# Tuning a minibinder against a Mytilus C-type lectin domain-containing protein

Target sequence: MSFIYNKDTKRCILHSKTFKYCQPKETETGWNMYLLTEIGSRCPSDIGGFMHYRHLDLCYNFNPEHYIDYLGHIKQTCSSYSGELLRIDSQERQTYIEHILEGRTTTRVAIQGHSNNPGNVWTFDDGTQLPYTNWRSGDPAYGSHLQIFTNDAWTSQDKLELNKNNIFLCERIP

Starting minibinder: DLSNYLFQLFMKETKDGKKIVRLFRIDPKGKKKKVAMEEGKPSDEELEKFLKRIEKKYNRRIVRIN

Co-folded model of the target and the binder:
Amino acid sequence: MSFIYNKDTKRCILHSKTFKYCQPKETETGWNMYLLTEIGSRCPSDIGGFMHYRHLDLCYNFNPEHYIDYLGHIKQTCSSYSGELLRIDSQERQTYIEHILEGRTTTRVAIQGHSNNPGNVWTFDDGTQLPYTNWRSGDPAYGSHLQIFTNDAWTSQDKLELNKNNIFLCERIP
Amino acid sequence: DLSNYLFQLFMKETKDGKKIVRLFRIDPKGKKKKVAMEEGKPSDEELEKFLKRIEKKYNRRIVRIN
């Protein structure tokens, strides 16, 4: 059976609001990754190219990280979309996030979570205590901010890794 | 009802110009099943028809995420 190739740029334009670089890119493993999104998304379509996962009623997007200033930049970016850093408040969200990260060359993924006293209570930005955790063995340690590590477990850090494919995830109310 | 399922599509081109497409379905509990796999050297038109067939079969739109 033969294939027909389409210009993928149309789909990038429809979802991302970024128009310049919608060509397919090779991952570290050489795979281009796609999701099949539902028609009639509940996610606002005005900015940020948010994708909808209906099962969890989750609106989220992927963002590259250019700075090592963890808190100010990434939170400001999510706020510019009228959103916030992604919360992982359940095993169901954790499982979904693991699946959408599968096959990416990402080193660290920043999500919402911090501790005012390292090693103590971890909260979301609104001060509510994390109802779910997935810490790597030995974490949380010395860092004050929540990241997903290379094997989907969580680590406490104050910085992202230099010169790597770091991202952060934003969410928005549907 | 497949509205609660996640579908992931992976596509690459090998050095010899072959295209490989794999489509996975993941149920709400995280169970993954490969539901399509295609390999060949399609024209652009042939690839478009294949991808449109997938979109129609599952009533969805294909979006690049990397």
């Amino acid at each position: 059976m033969s294939f027909i190739y389409n210009k993928d740029t149309k789909r990038c334009i429809l979802h991302s609001k970024t128009f310049k670089y919608c060509q397919p890119k090779e991952t570290e493993t050489g795979w281009n990754m796609y999701l099949l999104t539902e028609i009639g998304s509940r996610c606002p379509s005005d900015i940020g190219g948010f994708m909808h996962y209906r099962h969890l009623d989750l609106c989220y997007n992927f963002n590259p990280e250019h700075y090592i200033d963890y808190l100010g930049h990434i939170k400001q970016t999510c706020s510019s979309y009228s959103g916030e850093l992604l919360r992982i408040d359940s095993q169901e969200r954790q499982t979904y996030i693991e699946h959408i990260l599968e096959g990416r060359t990402t080193t660290r993924v920043a999500i919402q979570g911090h501790s005012n006293n390292p090693g103590n209570v971890w909260t979301f930005d609104d001060g509510t205590q994390l109802p779910y955790t997935n810490w790597r063995s030995g974490d949380p340690a010395y860092g004050s901010h929540l990241q997903i590590f290379t094997n989907d477990a969580w680590t406490s850090q104050d910085k992202l890794e230099l010169n790597k494919n770091n991202i952060f995830l934003c969410e928005r109310i549907p | 009802d497949l509205s609660n399922y996640l579908f992931q599509l992976f596509m690459k081109e090998t050095k010899d110009g072959k295209k490989i497409v794999r489509l996975f379905r993941i149920d709400p509990k995280g169970k993954k099943k490969k539901v399509a796999m295609e390999e060949g050297k399609p024209s652009d038109e042939e690839l478009e028809k294949f991808l449109k067939r997938i979109e129609k079969k599952y009533n969805r739109r294909i979006v690049r995420i990397n």

All structures and binding effects described here were predicted by computation rather than measured.

## The binder's fourth strand and its surroundings

The first candidate carried Arg60→Ala in the binder's fourth strand and was predicted to boost binding greatly. Arginine had touched target Leu36 and Thr37, hydrogen-bonded to the Leu36 backbone and formed a salt bridge with target Glu38. Alanine touched only Leu36, but the binder shifted and its Leu2 settled against all three residues. The long side chain may have been obstructing packing worth more than its salt bridge. This candidate became the baseline, the design on which further mutations were made.

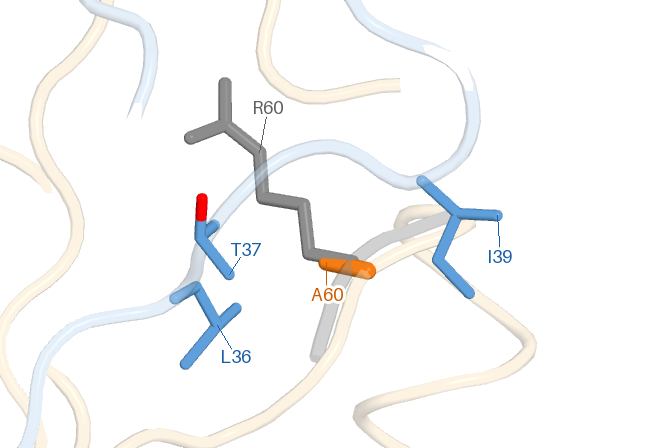
Arg60→Ala near target Leu36, Thr37 and Ile39, with the old side chain gray (overlaid on the new pose), the new one orange and target residues blue. Only one of the repeated predictions is pictured each time, with dashes for its possible hydrogen bonds; a bond that most other predictions lack is treated as absent in the text.

Next came Lys34→Leu in the third strand together with Ala60→Arg, and predicted binding was much weaker. Binder Leu34 gained a contact with target Cys22, while Arg60 recovered its old partners and binder Leu2 lost them. That fitted competition between Arg60 and Leu2, although this pair could not isolate either mutation.

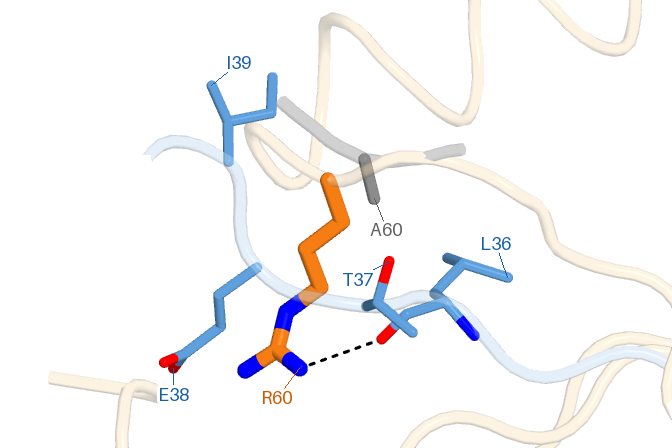
Ala60→Arg beside target Leu36, Thr37, Glu38 and Ile39.

Pairing Phe10→Ile in the first strand with Ala60→Arg was predicted to destabilize the complex severely. Binder Phe10 had rested against target Trp31 and Met33, both good partners for an aromatic ring. No reliable bound structure emerged, so the damage could not be traced to particular contacts.

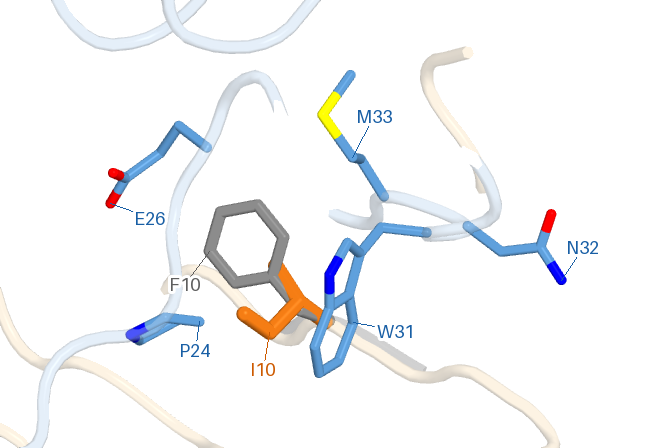
Phe10→Ile overlaid on the baseline pose, near target Pro24, Trp31 and Met33.

Asn4→Asp in the N-terminal loop and Arg61→Met in the fourth strand were together predicted to stabilize the complex. Asp4 stayed against target His55 but lacked asparagine's hydrogen bond to its backbone. Met61 kept the backbone pairing with target Thr37 and added packing against Thr37 and Ile39, while binder Val63 reached target Met51 in a shifted pose. The extra nonpolar contact plausibly helped, though either mutation could have contributed. Both entered the baseline.

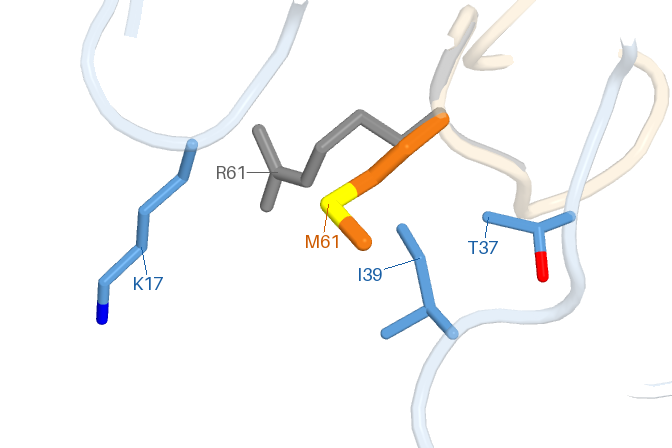
Arg61→Met near target Lys17, Thr37 and Ile39, with the old binder overlaid on the new pose.

## Along the target's strand

With Leu9→Phe and Met11→Gly in the first strand, predicted binding was far weaker. Both original side chains had leaned on target Tyr34, and their backbones had paired with target Tyr34 and Asn32, respectively. The candidate could not be placed with confidence. Glycine may have loosened the strand, or phenylalanine may have crowded it.

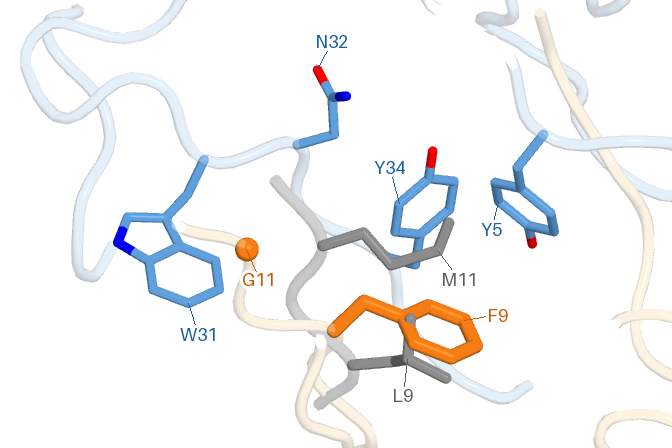
Leu9→Phe and Met11→Gly overlaid on the baseline pose, near target Trp31, Asn32 and Tyr34.

Ala60→Arg alone was predicted to diminish binding sharply. Arginine again spread across target Leu36, Thr37 and Glu38, and binder Leu2 again lost those contacts. Arginine was thus sufficient for a large penalty, probably because it displaced the leucine.

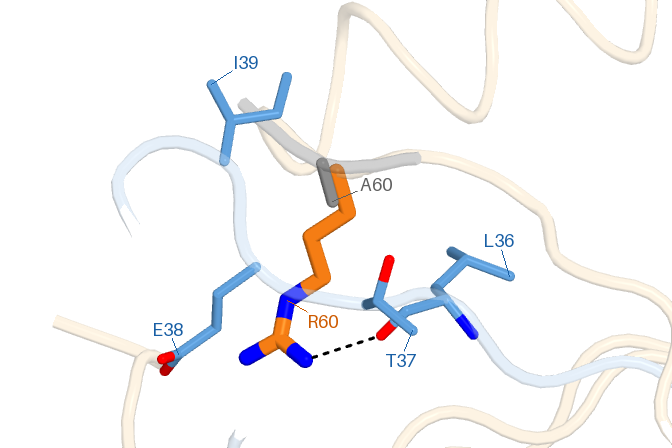
Ala60→Arg with target Leu36, Thr37, Glu38 and Ile39.

## The third strand and the C-terminus

The third-strand mutation Lys32→Met was predicted to destabilize the complex greatly. Lysine had formed a salt bridge with target Glu102, whereas neutral methionine lay against target Phe19, Cys22 and Gln23 in an altered pose. Binder Gln8 and Phe10 also gained contacts, but these apparently did not make up for the charge pair.

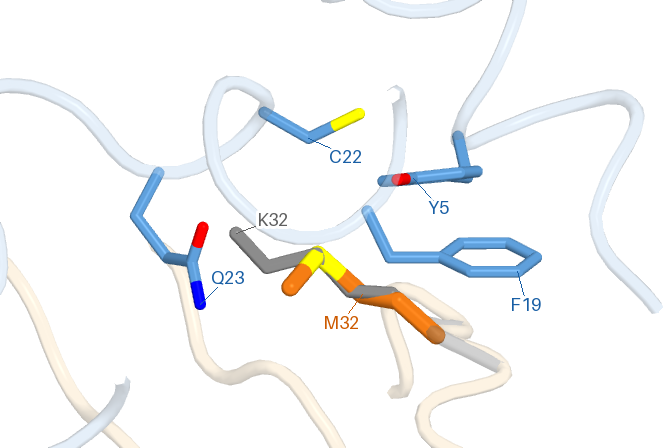
Lys32→Met near target Phe19, Cys22 and Gln23, with the old binder overlaid on the new pose.

Combining Leu51→Ile in the helix with Asn66→Gln at the C-terminus left predicted binding essentially unchanged. Neither residue at position 51 made steady contact with the target. Gln66 gave up hydrogen bonds to the backbones of target Trp31 and Met33 and used its own backbone to bond with target Arg104. Binder Ile65 also let go of Met33, while binder Asp4 gained a bond to target His55. The exchanges may have cancelled out, and neither mutation was kept.

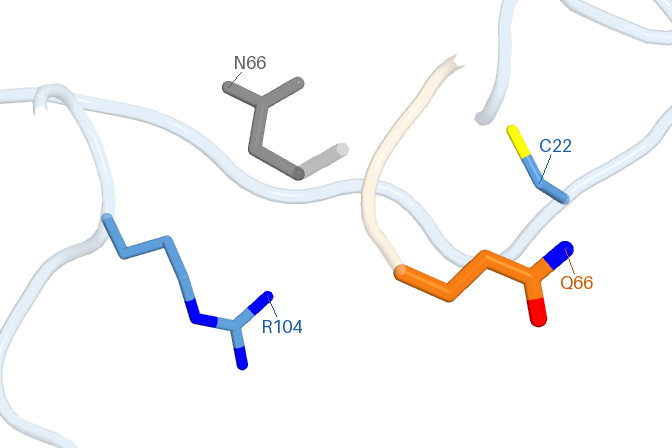
Asn66→Gln near target Cys22 and Arg104, with the old binder overlaid on the new pose.

## Around target Thr37 and His55

Predicted binding was weaker after Met61→Lys. Lysine preserved the backbone pairing with target Thr37 and still touched target Ile39, but no longer packed against Thr37. The pose moved, and binder Val63 parted from target Met51. This patch seemed to suit an uncharged chain better than a positive one of similar length.

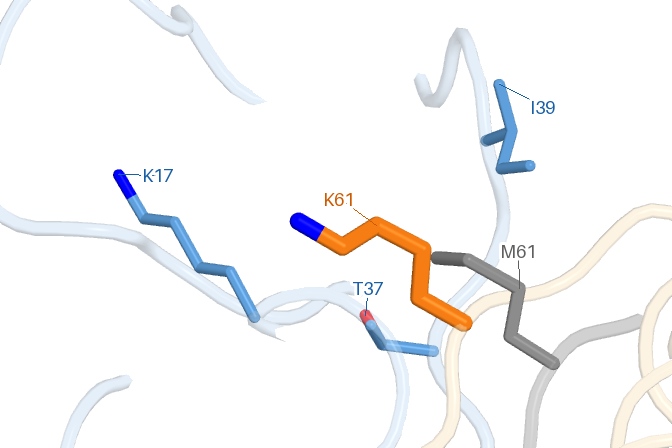
Met61→Lys beside target Lys17, Thr37 and Ile39.

Val63→Leu, further along the fourth strand, made little difference to predicted binding. Leucine retained the backbone pairing with target Leu35 and the packing against target Thr37 and Met51, and added target Ile4. Binder Asn66 meanwhile traded some partners. The site appeared to tolerate a slightly larger hydrophobic residue, but the baseline kept valine.

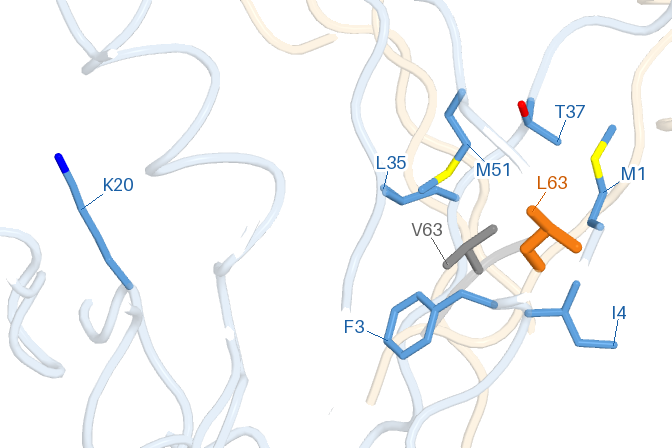
Val63→Leu among target Ile4, Leu35, Thr37 and Met51.

In the N-terminal loop, Asp4→Tyr was predicted to diminish binding greatly. Tyrosine still touched target His55, yet binder Asp1 lost its salt bridge to target Arg54, and binder Asn59 lost its backbone bond to target Ile39. Replacing a small acid with a bulky ring may have disturbed both loops.

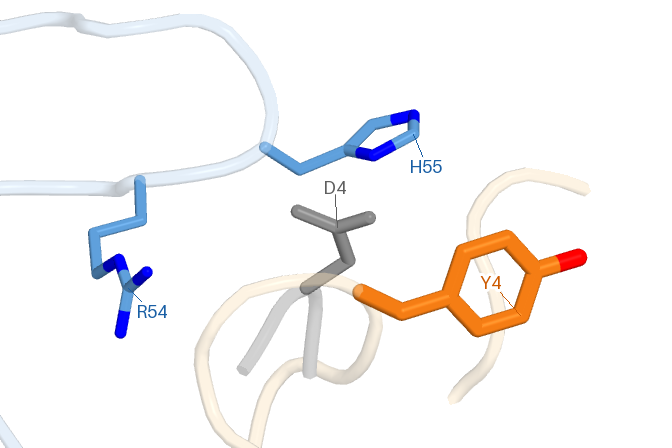
Asp4→Tyr beside target Arg54 and His55.

The Ala60→Lys candidate had much weaker predicted binding. Alanine had fitted against target Leu36, and with lysine there was no dependable model of the complex. Crowding like that inferred for arginine was a possible cause.

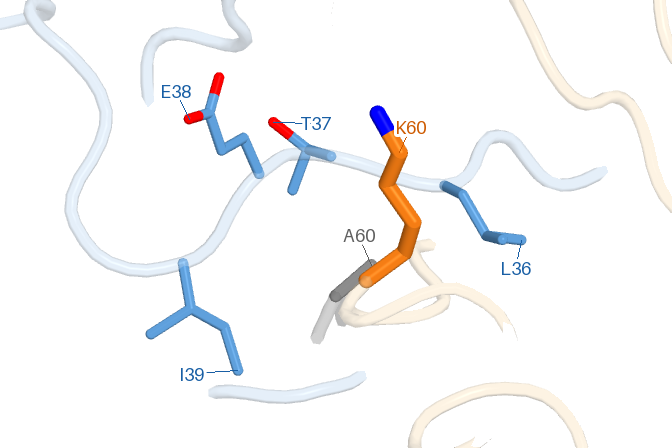
Ala60→Lys overlaid on the baseline pose, near target Leu36, Thr37, Glu38 and Ile39.

Two loop mutations, Asp4→Asn and Asn59→Glu, were jointly predicted to destabilize the complex. Asn4 regained its hydrogen bond to the backbone of target His55, while Glu59 lost the backbone pairing with target Ile39 and only grazed that residue and target Glu38. The lost pairing, repulsion from Glu38 or removal of the charge at position 4 could each have mattered.

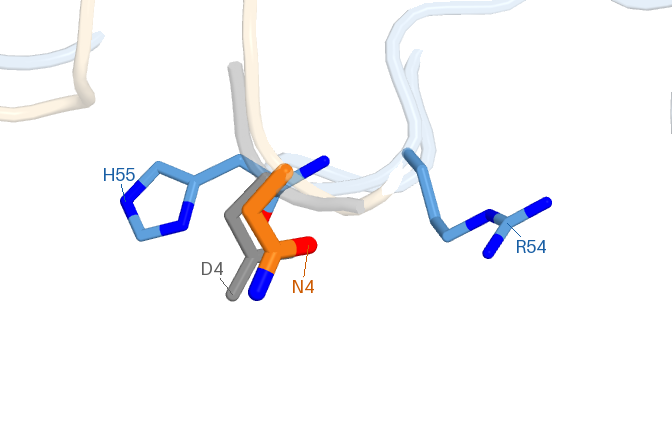
Asp4→Asn beside target Arg54 and His55.

## The binder's second strand

Ile26→Ala was predicted to diminish binding substantially. Isoleucine had rested on target His99, but alanine found no steady partner. As the binder moved, its Asp4 and Pro28 left target His55 and its Leu6 left target Tyr96, while new contacts formed around target Cys22 to Pro24. The larger side chain probably helped seat the binder against the helix bearing His99.

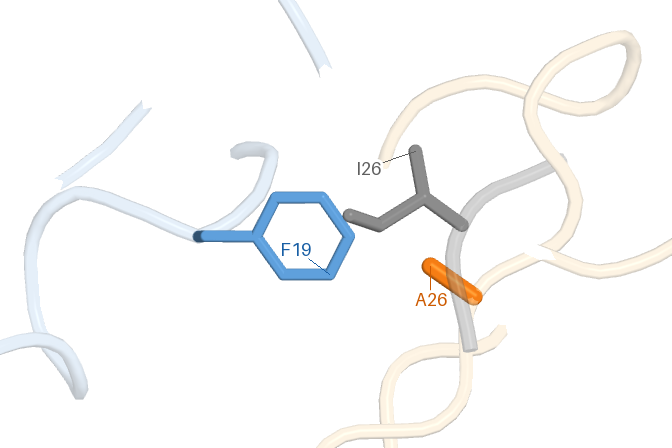
Ile26→Ala near target Phe19, with the old binder overlaid on the new pose.

When Arg22→Trp and Leu23→Trp were introduced together, predicted binding became far weaker. Arg22 had lain against target Trp31, and Leu23 against target Leu36. Two large rings may have been too much to accommodate, but without a trustworthy pose the contacts offered no explanation.

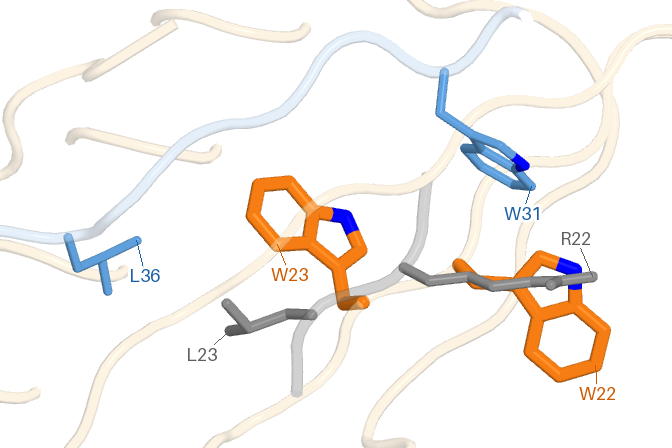
Arg22→Trp and Leu23→Trp overlaid on the baseline pose, near target Trp31 and Leu36.

## Around target Leu35 and Leu36

Ala60→Met was predicted to destabilize the complex severely. Where alanine had sat against target Leu36, methionine yielded no convincing bound arrangement. Since neutral methionine shared the fate of arginine and lysine, size was a likelier problem here than charge.

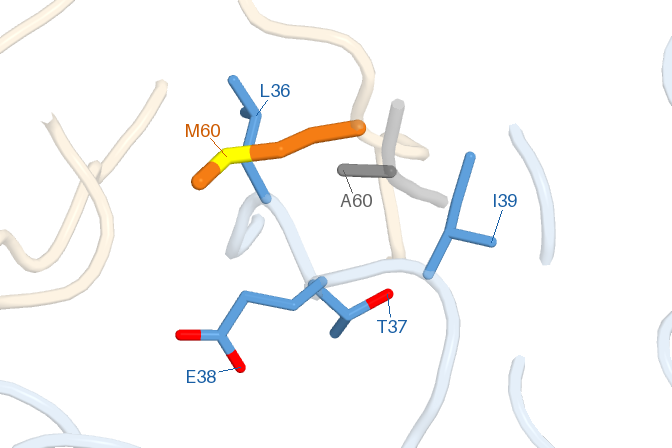
Ala60→Met overlaid on the baseline pose, near target Leu36, Thr37, Glu38 and Ile39.

For Val63→Arg, predicted binding was weaker. Arginine kept valine's contacts with target Leu35, Thr37 and Met51 and added a hydrogen bond to the backbone of target Gly49. However, the pose changed and binder Asn59 lost its pairing with target Ile39. Accommodating the long, charged chain may have cost more than the new bond returned.

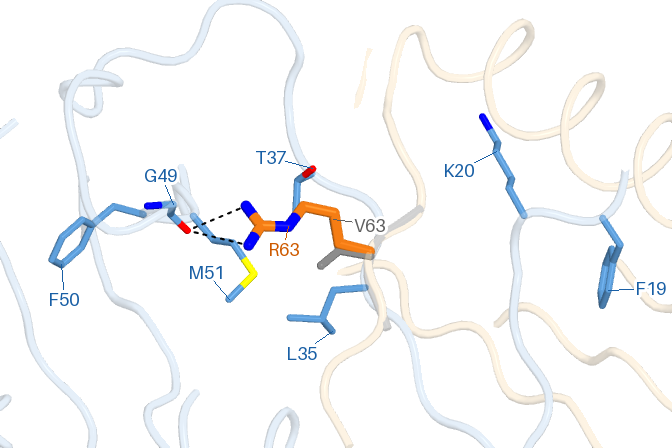
Val63→Arg among target Leu35, Thr37, Gly49 and Met51.

Gln8→Lys in the first strand was predicted to boost binding. Glutamine had hydrogen-bonded to the backbone of target His99. Lysine bonded to the backbones of both target His99 and Glu102 and lay against target Leu35. Its hydrocarbon stem likely suited the leucine, while its positive tip suited the carbonyl oxygens near the end of the target's helix. Lys8 joined the baseline.

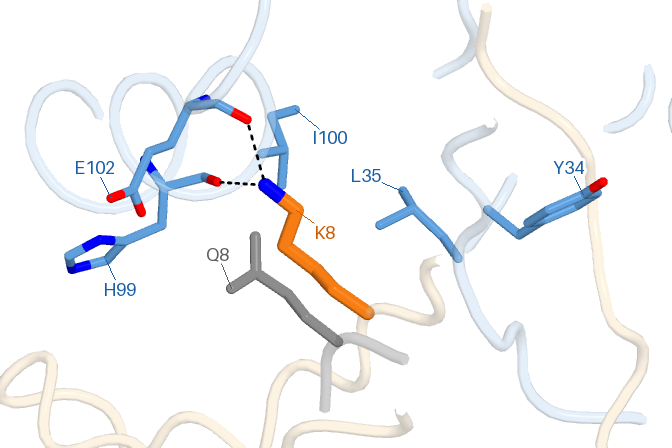
Gln8→Lys among target Leu35, His99, Ile100 and Glu102.

## The N-terminal loop

Ser3→Gln was predicted to diminish binding sharply. Serine had only brushed target Arg54, and glutamine made fuller contact with it. Elsewhere, binder Met11 lost a hydrogen bond to target Asn32, and binder Met61 and Arg64 parted from target Arg11 and Lys25, respectively. The local contact did not explain the outcome, though these distant losses may have contributed.

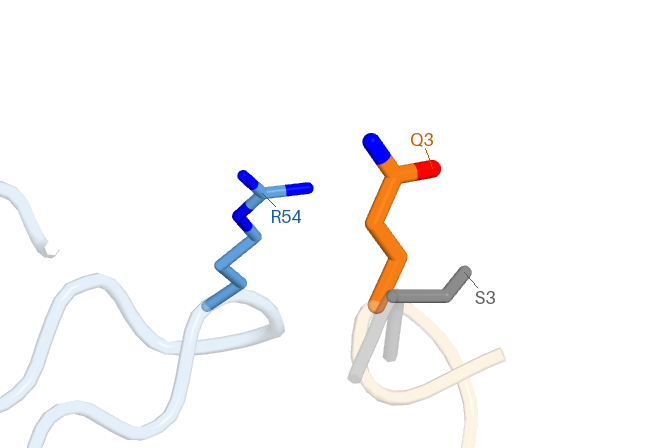
Ser3→Gln beside target Arg54.

## The interface as a whole

The best design combined Asn4→Asp, Gln8→Lys, Arg60→Ala and Arg61→Met. Its predicted binding was far stronger than that of the starting design, and its interface was modelled with confidence.

Final minibinder: DLSDYLFKLFMKETKDGKKIVRLFRIDPKGKKKKVAMEEGKPSDEELEKFLKRIEKKYNAMIVRIN

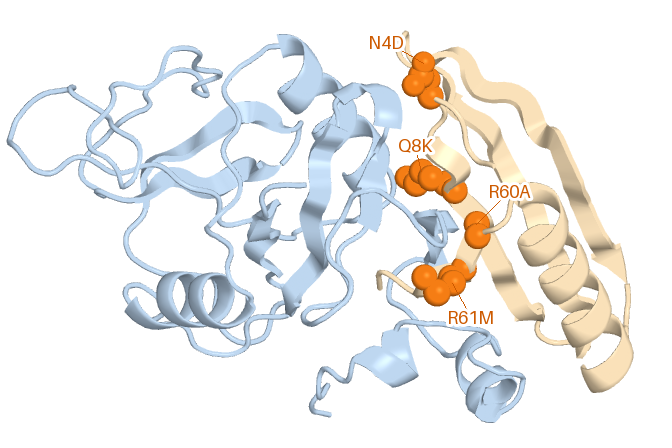
The final complex, with the target pale blue, the binder pale orange and side chains that differ from the start as orange spheres.

The predictions favored a binder that paired backbones with the target segment from Asn32 to Ile39, using binder positions 7, 9 and 11 along one stretch and 59, 61, 63 and 65 along another. Nonpolar side chains accompanied this pairing, with binder Leu9, Phe10 and Met11 covering target Trp31, Met33 and Tyr34.

The clearest preference was for a small residue at binder position 60, apparently leaving room for Leu2. Position 61 favored methionine over lysine, and position 63 accepted valine or leucine. Toward target His99 and Glu102, the predictions favored lysines at binder positions 8 and 32 and a sizeable hydrophobic residue at 26.

They argued against long side chains at binder position 60, arginine at 63, tyrosine at 4 and glutamine at 3, as well as paired tryptophans at 22 and 23 or Phe9 combined with Gly11. An added local contact was often a poor trade when established contacts were lost elsewhere.